The target was an autoantigen p27 domain-containing protein from the archaeon Methanogenium, or possibly one domain of it. The site spanned a helix near its N-terminus, the loop that follows, and a largely hydrophobic surface on its C-terminal helices.

Target sequence: MKTEDEVMASVLLTGGKMLSVTCEDCGAPLFEVEGKQCCVVCKELGKPDDSEEIKQNLPVKSIVETRPVQGQETTVHESVMQNLELAICALCKKAIEASRSEDAKLYMDAVRAGTEALRVLK

The starting design was a three-helix minibinder of 69 residues: PELSDEQIERVGNVLARTTERIRREQGLSERQAEALFTAYAVIFVANQGRPRAFLRLRRTWRRYRRRRQ

Structure prediction before any mutation:
Amino acid sequence: MKTEDEVMASVLLTGGKMLSVTCEDCGAPLFEVEGKQCCVVCKELGKPDDSEEIKQNLPVKSIVETRPVQGQETTVHESVMQNLELAICALCKKAIEASRSEDAKLYMDAVRAGTEALRVLK
Amino acid sequence: PELSDEQIERVGNVLARTTERIRREQGLSERQAEALFTAYAVIFVANQGRPRAFLRLRRTWRRYRRRRQ
């Protein structure tokens, strides 16, 4: 079951942009997705469905299982790892293109932290 | 334009609560939970954040963790 936080986290992680204005009905911030402003919380939780297999984590034992026999990875953990790898690459490019050395350093600090996180989560 | 510091902190709180829920549901260690939050923060900064946002998000996580205890 999705919560308000999970809905917002999912949108943030896939490129949605949080806006400074909030939804009058539920108090969550509005998001801009593909150029359109909407309350993603009301959209998702006001009429929830199970068409999204994102949580295909399907608590299939793979998440709780630590045995090596599974062989086949579930996609929930994989999705976060894939997005992290993409983000690290993007931050490297931002660091190279940064006009200020202070910004480049901050981007590279994030790259270092992300790389370490990747190692921990594998 | 860019998100304000207050909005970045709001993002941090959302991500911290999400990380904590996953930690409890999946039995993650504190090290794994911190790594998960860091992953979310890095992804956010890459997608729409500014460079300083990473520092603020990490501060938010530490504050959240302290309150949890």
């Amino acid at each position: 079951m999705k919560t308000e936080d999970e809905v917002m986290a999912s949108v943030l992680l896939t490129g949605g942009k949080m806006l400074s204005v909030t939804c009058e009905d539920c108090g969550a911030p509005l998001f801009e997705v593909e150029g359109k402003q909407c309350c993603v919380v009301c959209k998702e939780l006001g009429k929830p469905d199970d068409s999204e297999e994102i949580k295909q984590n399907l608590p299939v034992k793979s998440i709780v299982e630590t045995r090596p026999v599974q062989g086949q990875e579930t996609t929930v953990h994989e999705s976060v790892m894939q997005n992290l790898e993409l983000a690290i690459c993007a931050l490297c490019k931002k660091a190279i293109e940064a006009s200020r050395s202070e910004d480049a350093k901050l981007y590279m600090d994030a790259v270092r932290a992300g790389t370490e996180a990747l190692r921990v989560l594998k | 334009p860019e998100l304000s510091d207050e909005q970045i902190e709001r993002v941090g709180n959302v991500l911290a609560r999400t990380t904590e829920r996953i930690r409890r549901e999946q039995g993650l260690s504190e090290r794994q939970a911190e790594a998960l939050f860091t992953a979310y923060a890095v992804i956010f900064v890459a997608n729409q954040g500014r460079p300083r946002a990473f520092l603020r998000l990490r501060r938010t996580w530490r504050r959240y963790r302290r309150r949890r205890q």

Every structure here, and every verdict on whether a change helped, hurt or left binding alone, was computed rather than measured. Each variant made one or more swaps in the binder and was compared with the baseline, the best design up to that point.

The first variant combined Q7A, V42G and P51H. The binder's Gln7 had rested on target Ser20, Val42 on target Leu84, and Pro51 on target Asp103, Leu106 and Tyr107. Together the swaps were predicted to make it bind worse. The binder shifted, Ala7 and Gly42 made little or no contact, and His51 kept only Leu106. Lost packing was the likely cost, though no single swap could be blamed.

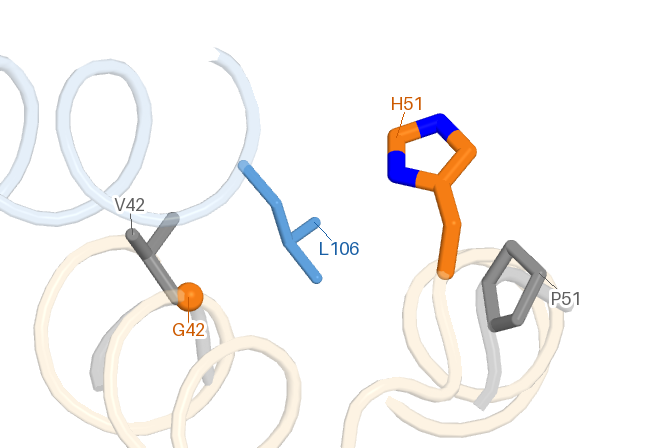
V42G and P51H near target Leu106, with the old binder laid onto the new pose, old side chains gray, new ones orange and target residues blue. Throughout, dashed lines are the polar contacts of just the one model drawn; the discussion ignores those that don't recur across predictions.

Next came Q7E, V14I and R21F. On the target, Gln7 had touched Ser20, Val14 had touched Asp5 and Met8, and Arg21 had formed a salt bridge with Glu6. Predicted association was on par with the baseline, which stayed in place. In a shifted pose, Glu7 grazed target Thr22, Ile14 met Met8 and Ala28, and Phe21 covered Asp5, Glu6 and Ala9. New packing may have offset the lost charge pair.

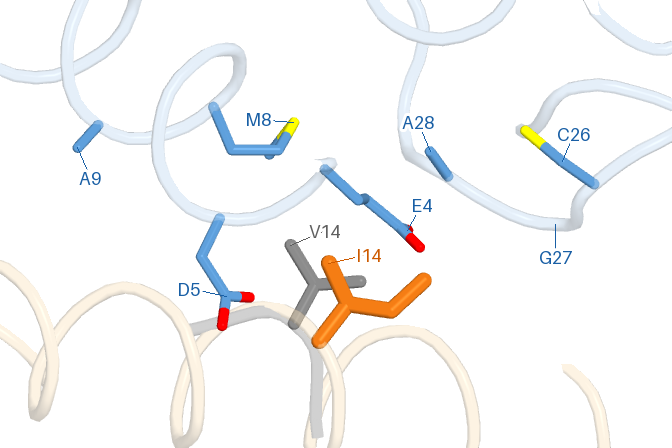
V14I among target Asp5, Met8, Ala9 and Ala28.

R17L, R31L and L36F replaced an arginine paired with target Asp5, another lying on target Val120, and a leucine brushing target Val80 and Leu121. The variant showed essentially unchanged binding in the model and was not kept. Leu17 and Leu31 stayed against the old partners, while Phe36 settled onto target His77, Val80 and Leu121. Neither arginine's charge seemed essential in this combination.

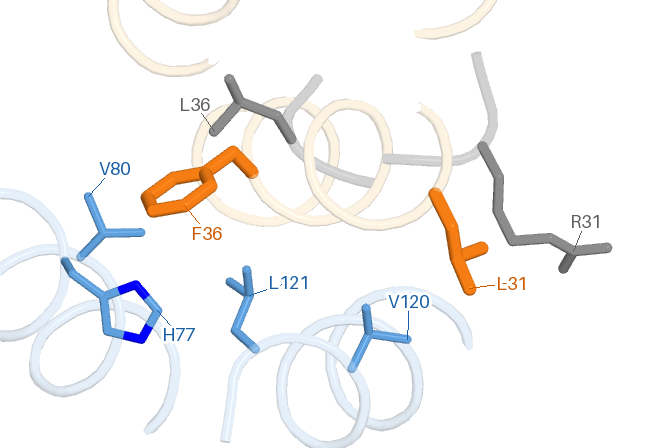
L36F and R31L beside target His77, Val80, Val120 and Leu121.

L3F, R31K and A39I changed residues that had lain against target Met18, Val120 and Leu84, respectively. Per the model, the trio probably lowered affinity. Phe3 moved to target Lys17, Lys31 kept its partner, and Ile39 pressed against target Met81, Leu84, Ala117 and Leu121. Touching more residues need not mean fitting better, and isoleucine may have crowded a space suited to alanine.

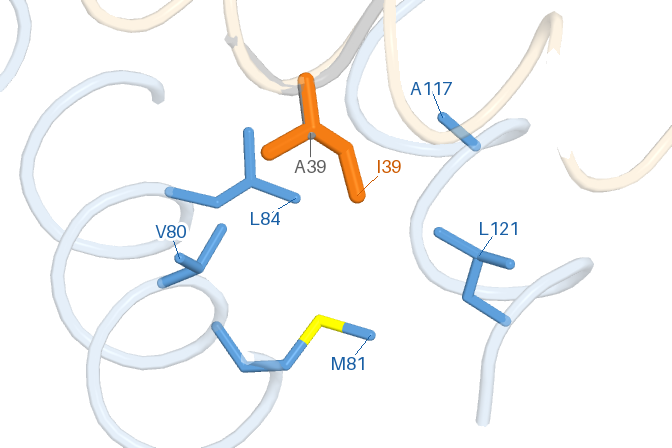
A39I among target Met81, Leu84, Ala117 and Leu121.

Another variant carried L3I, Q32T and I43F. Leu3 had touched target Met18, Gln32 had skimmed target Val120 and Leu121, and Ile43 had sat among target Leu13, Asn83, Leu84 and Ala87. With these swaps present, the binder's hold was expected to loosen. Ile3 added target Leu19 and Thr32 remained peripheral, but Phe43 lost Leu84 and Ala87. Perhaps the rigid ring fitted poorly between the target's helices.

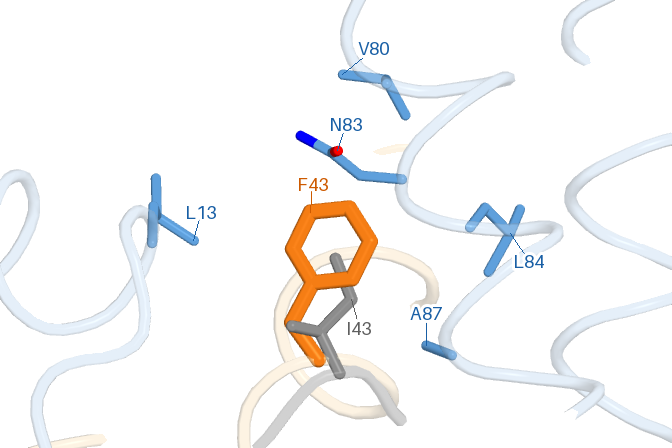
I43F with target Leu13, Asn83, Leu84 and Ala87.

R10E reversed the charge of a residue that had hydrogen-bonded to the backbone of target Gly27 and leaned on Pro29. Computed affinity roughly matched the baseline, so arginine stayed. Glu10 found no lasting partner, which suggested that those loop contacts were worth little in the starting pose.

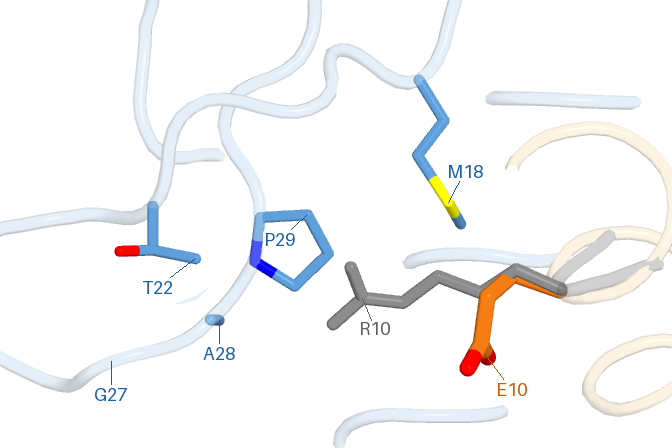
R10E near target Gly27, Ala28 and Pro29.

Q26G, I43T and F54M followed. Gln26 had no stable contact, Ile43 occupied its niche around target Leu13 and Leu84, and Phe54 lay over target Ala110 and Ala113. The swaps were predicted to make the design bind no differently, and were left behind. Gly26 stayed unengaged, Thr43 kept only Leu13, and Met54 just grazed the alanines. Evidently some of this hydrophobic packing could be spared.

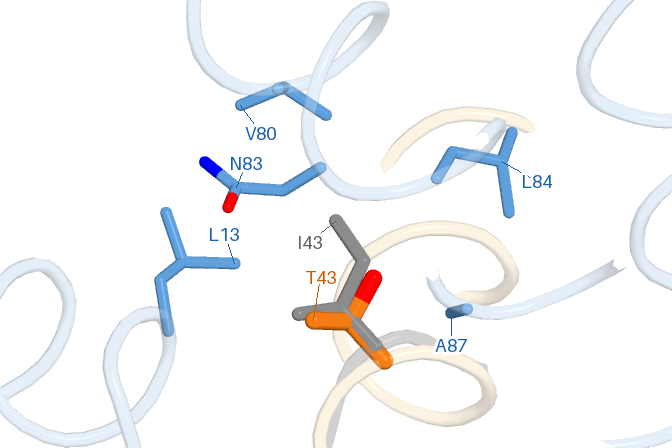
I43T with target Leu13, Asn83, Leu84 and Ala87.

R31W, I43F and P51N altered the contact with target Val120, that same niche, and the proline on target Asp103, Leu106 and Tyr107. For this binder, modelled association was disfavored relative to the baseline. Trp31 stayed on Val120, Asn51 hydrogen-bonded to Asp103, and Phe43 again lost target Leu84. New hydrogen bonds must pay for displacing water, and these may not have made up for an awkward ring at position 43.

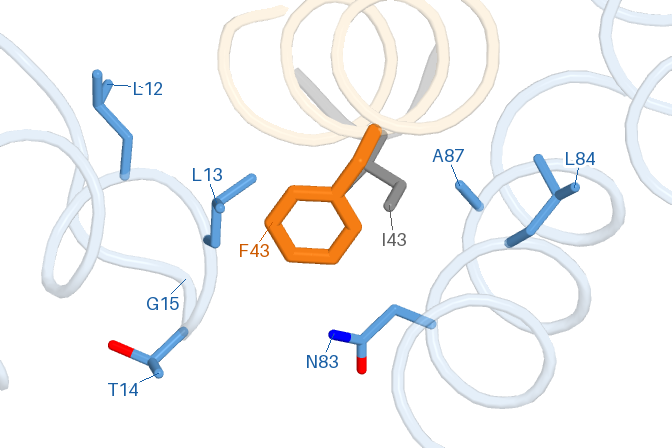
I43F among target Leu13, Gly15, Asn83, Leu84 and Ala87.

V14I, I43Q and R50Q came next. Val14 had touched target Asp5 and Met8, Ile43 had spanned target Leu13, Asn83, Leu84 and Ala87, and Arg50 had no regular partner. The variant showed improved predicted binding and became the baseline.

Ile14 added target Ala9, Gln43 kept only Asn83, and Gln50 brushed target Tyr107. The binder's Arg10 also traded its loop contacts for salt bridges with target Glu4 and Asp5. Fuller packing at position 14 and an amide beside Asn83 were plausible benefits, but V14I had already appeared in a neutral variant, so the credit belonged to the set.

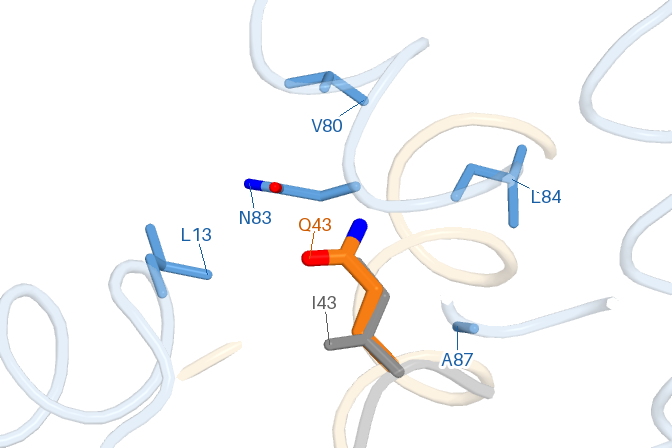
I43Q beside target Leu13, Asn83, Leu84 and Ala87.

On this baseline, A39F, Y40L and G49V replaced an alanine against target Leu84, a tyrosine against target Leu13, and a glycine whose backbone hydrogen-bonded to target Tyr107. Per the model, affinity probably fell sharply. Phe39 spread over target Val80, Asn83 and Leu84, and the binder's Gln43 lost Asn83. Leu40 still reached Leu13, but Val49 lacked the hydrogen bond. Crowding, a missing ring and a less pliable loop could each have contributed.

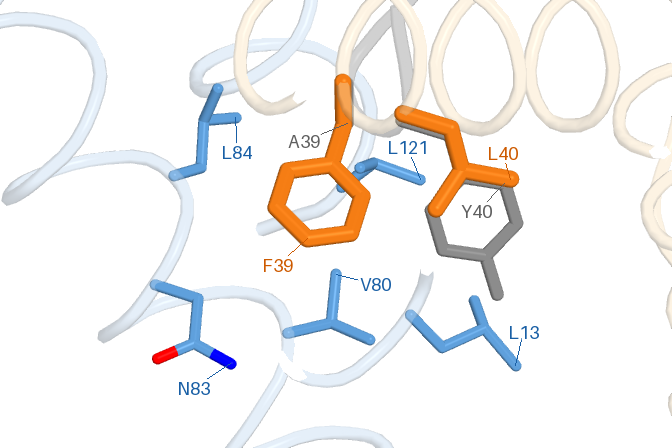
A39F and Y40L with target Leu13, Val80, Asn83 and Leu84.

Q48Y changed a loop glutamine that had hydrogen-bonded to the backbone of target Met18. With tyrosine there, the hold was predicted to loosen. Tyr48 lay on target Ser20 without that bond, and the binder's Leu3 came away from target Met18, Leu19 and Ser20. The bulky ring may have displaced this neighbor from the target's loop.

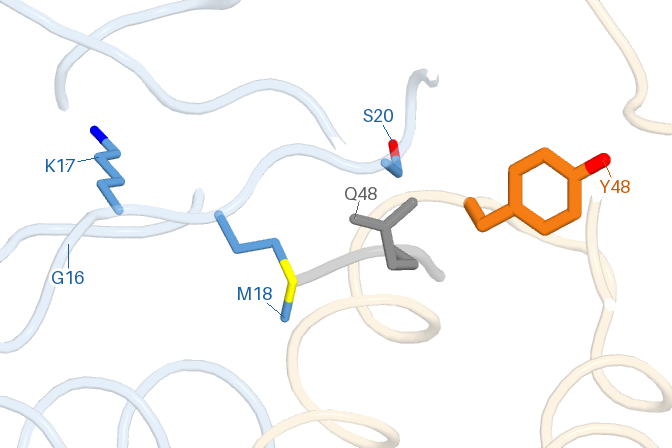
Q48Y near target Gly16, Lys17, Met18 and Ser20.

Q26R replaced a glutamine at the end of the first helix, which by now touched target Thr75 and hydrogen-bonded to its backbone. Computed affinity increased, and this variant became the baseline.

Arg26 lay against target Leu13, a reminder that arginine has a long nonpolar stem as well as a charge. The whole binder shifted: Leu3 left the target's loop, Arg10 bonded to the backbone of target Cys26, and Val11 met target Pro29. The gain belonged to this one swap, but it may have come through the reseating as much as through the local contact.

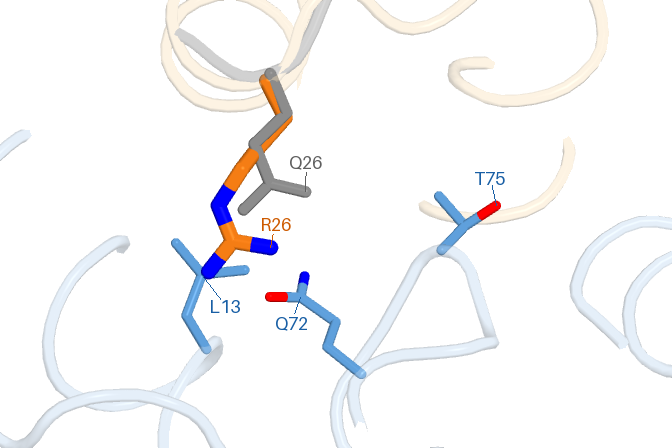
Q26R with target Leu13, Gln72 and Thr75, the old binder laid onto the new pose.

Y40L was then tried alone, with Tyr40 now resting on target Leu12. The swap was predicted to make the design bind far worse. Leu40 touched target Leu13 instead, Leu3 returned to the target's loop, and Arg10 and Val11 lost their newly gained contacts. The broad aromatic side chain seemed to support the arrangement in a way leucine could not.

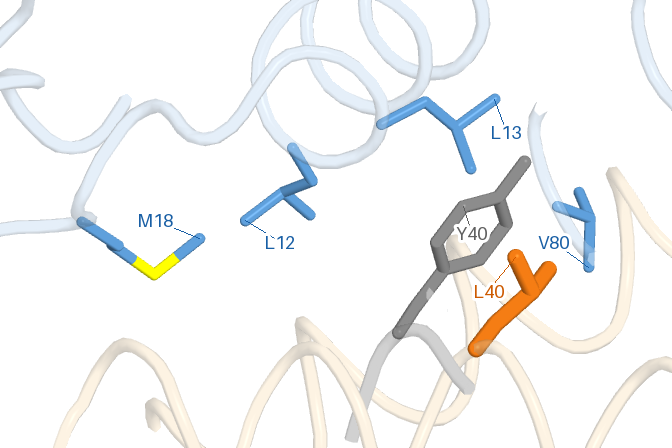
Y40L among target Leu12, Leu13, Met18 and Val80.

I22V trimmed a carbon from a side chain nestled against target Ala9 and Leu13. Predicted association was less favorable than for the baseline. Val22 kept both partners, but nearby pairings rearranged, and the binder's Arg21 lost its hydrogen bond to target Thr3. Valine probably filled the same space less snugly.

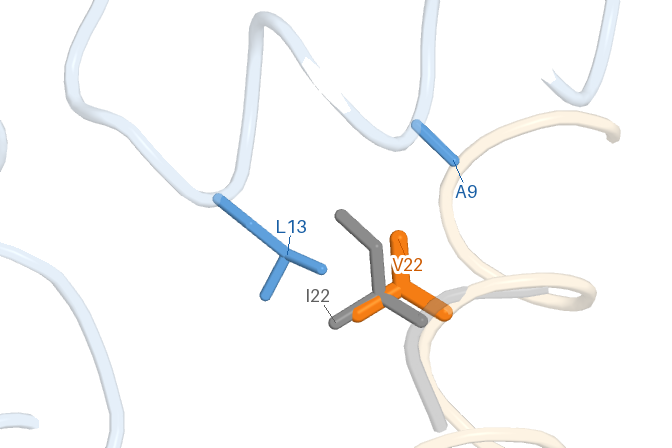
I22V against target Ala9 and Leu13.

F44Y added a hydroxyl to a ring surrounded by target Leu19, Ser20, Thr22 and Pro29. The variant showed reduced binding in the model. Tyr44 preserved a backbone hydrogen bond to Ser20, exchanged Leu19 for target Met18, and hydrogen-bonded to Thr22. That extra bond may not have repaid the cost of taking a hydroxyl out of water.

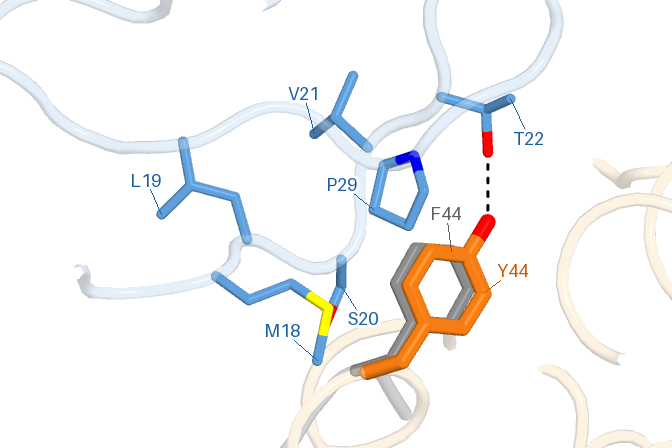
F44Y with target Met18, Leu19, Ser20, Thr22 and Pro29.

T18I, R21V and L55P were made together. Thr18 had touched target Met8 and Ala9, Arg21 had a hydrogen bond to target Thr3 and a salt bridge to Asp5, and Leu55 had no consistent contact. By the model's estimate, they probably lowered affinity. Ile18 added target Leu12 and Pro55 reached target Leu106, while Val21 kept its packing but neither polar link. Those losses could have mattered, as could the larger residue at position 18 or a proline straining the third helix.

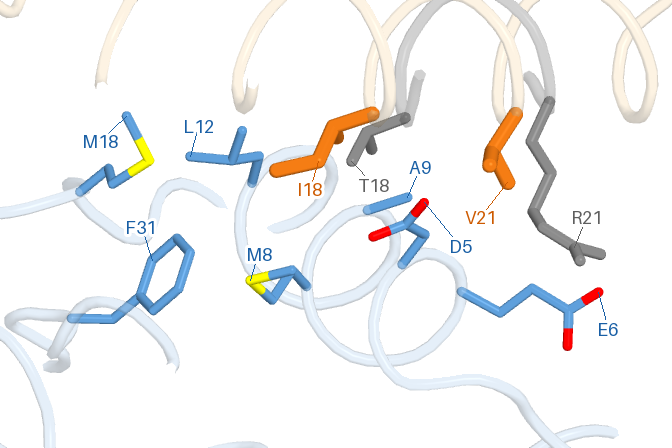
R21V and T18I beside target Asp5, Glu6, Met8, Ala9 and Leu12.

In the variant with I14T, E25R and L55P, only Ile14 had been steadily engaged, against target Glu4, Met8 and Ala28. With all three swaps present, the hold was expected to loosen greatly. Thr14 retained only Met8, Arg25 and Pro55 made glancing contacts, and the binder's Arg26 left target Leu13. A smaller, polar residue at position 14 was a likely culprit, although the proline was again a suspect.

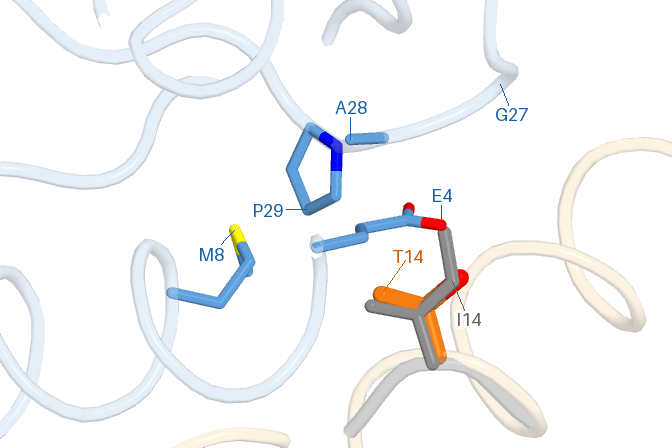
I14T near target Glu4, Met8 and Ala28.

Q7N shortened a glutamine that had only skimmed target Thr22. Computed affinity decreased relative to the baseline. Asn7 brushed target Met18 and Ser20, and the pose shifted, taking the binder's Arg10 and Val11 off target Cys26, Gly27 and Pro29. The faint contacts at position 7 did not themselves explain the result.

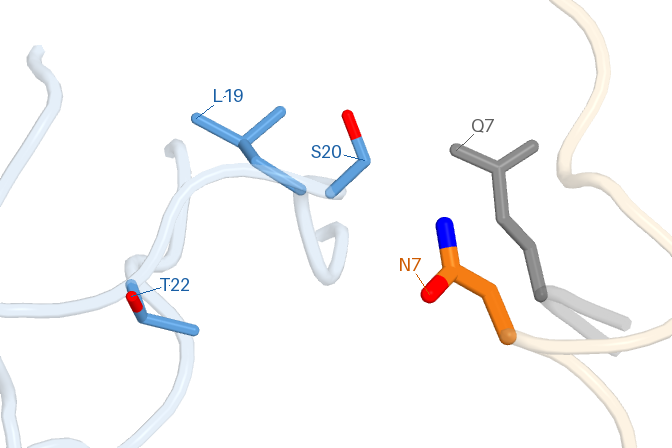
Q7N near target Leu19, Ser20 and Thr22.

T18V exchanged a hydroxyl for a methyl group on the residue facing target Met8 and Ala9. It was predicted to make the design bind worse. Val18 added target Asp5 and Leu12, but the binder's Ile14 lost target Glu4 and Met8, and Arg10 lost its salt bridge to Glu4. As with isoleucine here, a greasier residue may have gained local contact at its neighbors' expense.

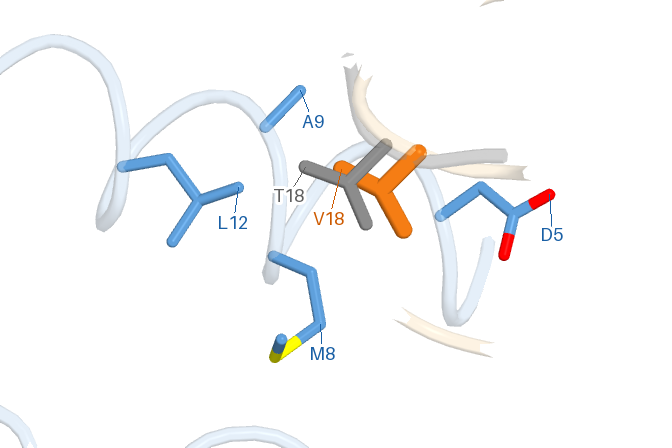
T18V among target Asp5, Met8, Ala9 and Leu12.

The best design overall carried V14I, Q26R, I43Q and R50Q. It was predicted to bind better than the starting design, and its interface was modelled with confidence.

Final sequence: PELSDEQIERVGNILARTTERIRRERGLSERQAEALFTAYAVQFVANQGQPRAFLRLRRTWRRYRRRRQ

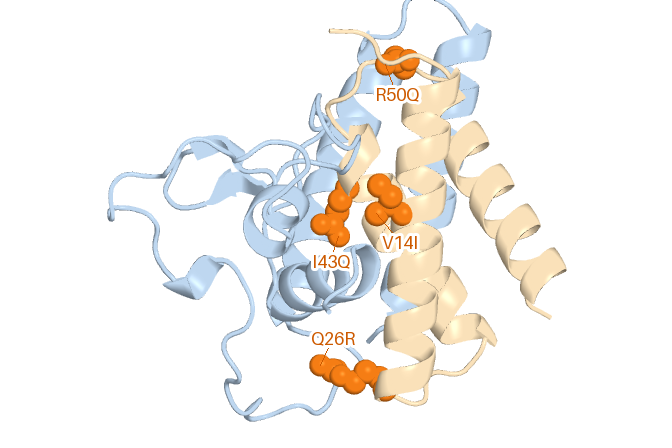
The final complex, with the target pale blue, the binder pale orange and side chains that differ from the start as orange spheres.

Against the target's N-terminal helix, the predictions favored closely fitted side chains on the binder's first helix: isoleucine at 14 and 22, threonine at 18, and arginine at 26 reaching target Leu13. Arginines at 10, 17 and 21 complemented target Glu4 and Asp5, although each had been replaceable in a variant of the starting design. The clearest aromatic preferences were binder Tyr40 on target Leu12 and binder Phe44 against the target's loop, where Gln48 supplied a hydrogen bond to the backbone.

On the target's C-terminal helices the evidence came from combined swaps and was less certain. It favored compact binder residues, namely Ala39, Val42 and Pro51, with glutamine acceptable at 43. The predictions argued against bulk at 39, a ring at 43 or 48, leucine at 40, a hydroxyl at 44, shorter side chains at 7 and 22, and possibly threonine at 14 or proline at 55. Extra contacts alone were a poor guide, since several variants gained them locally while giving up others across the interface.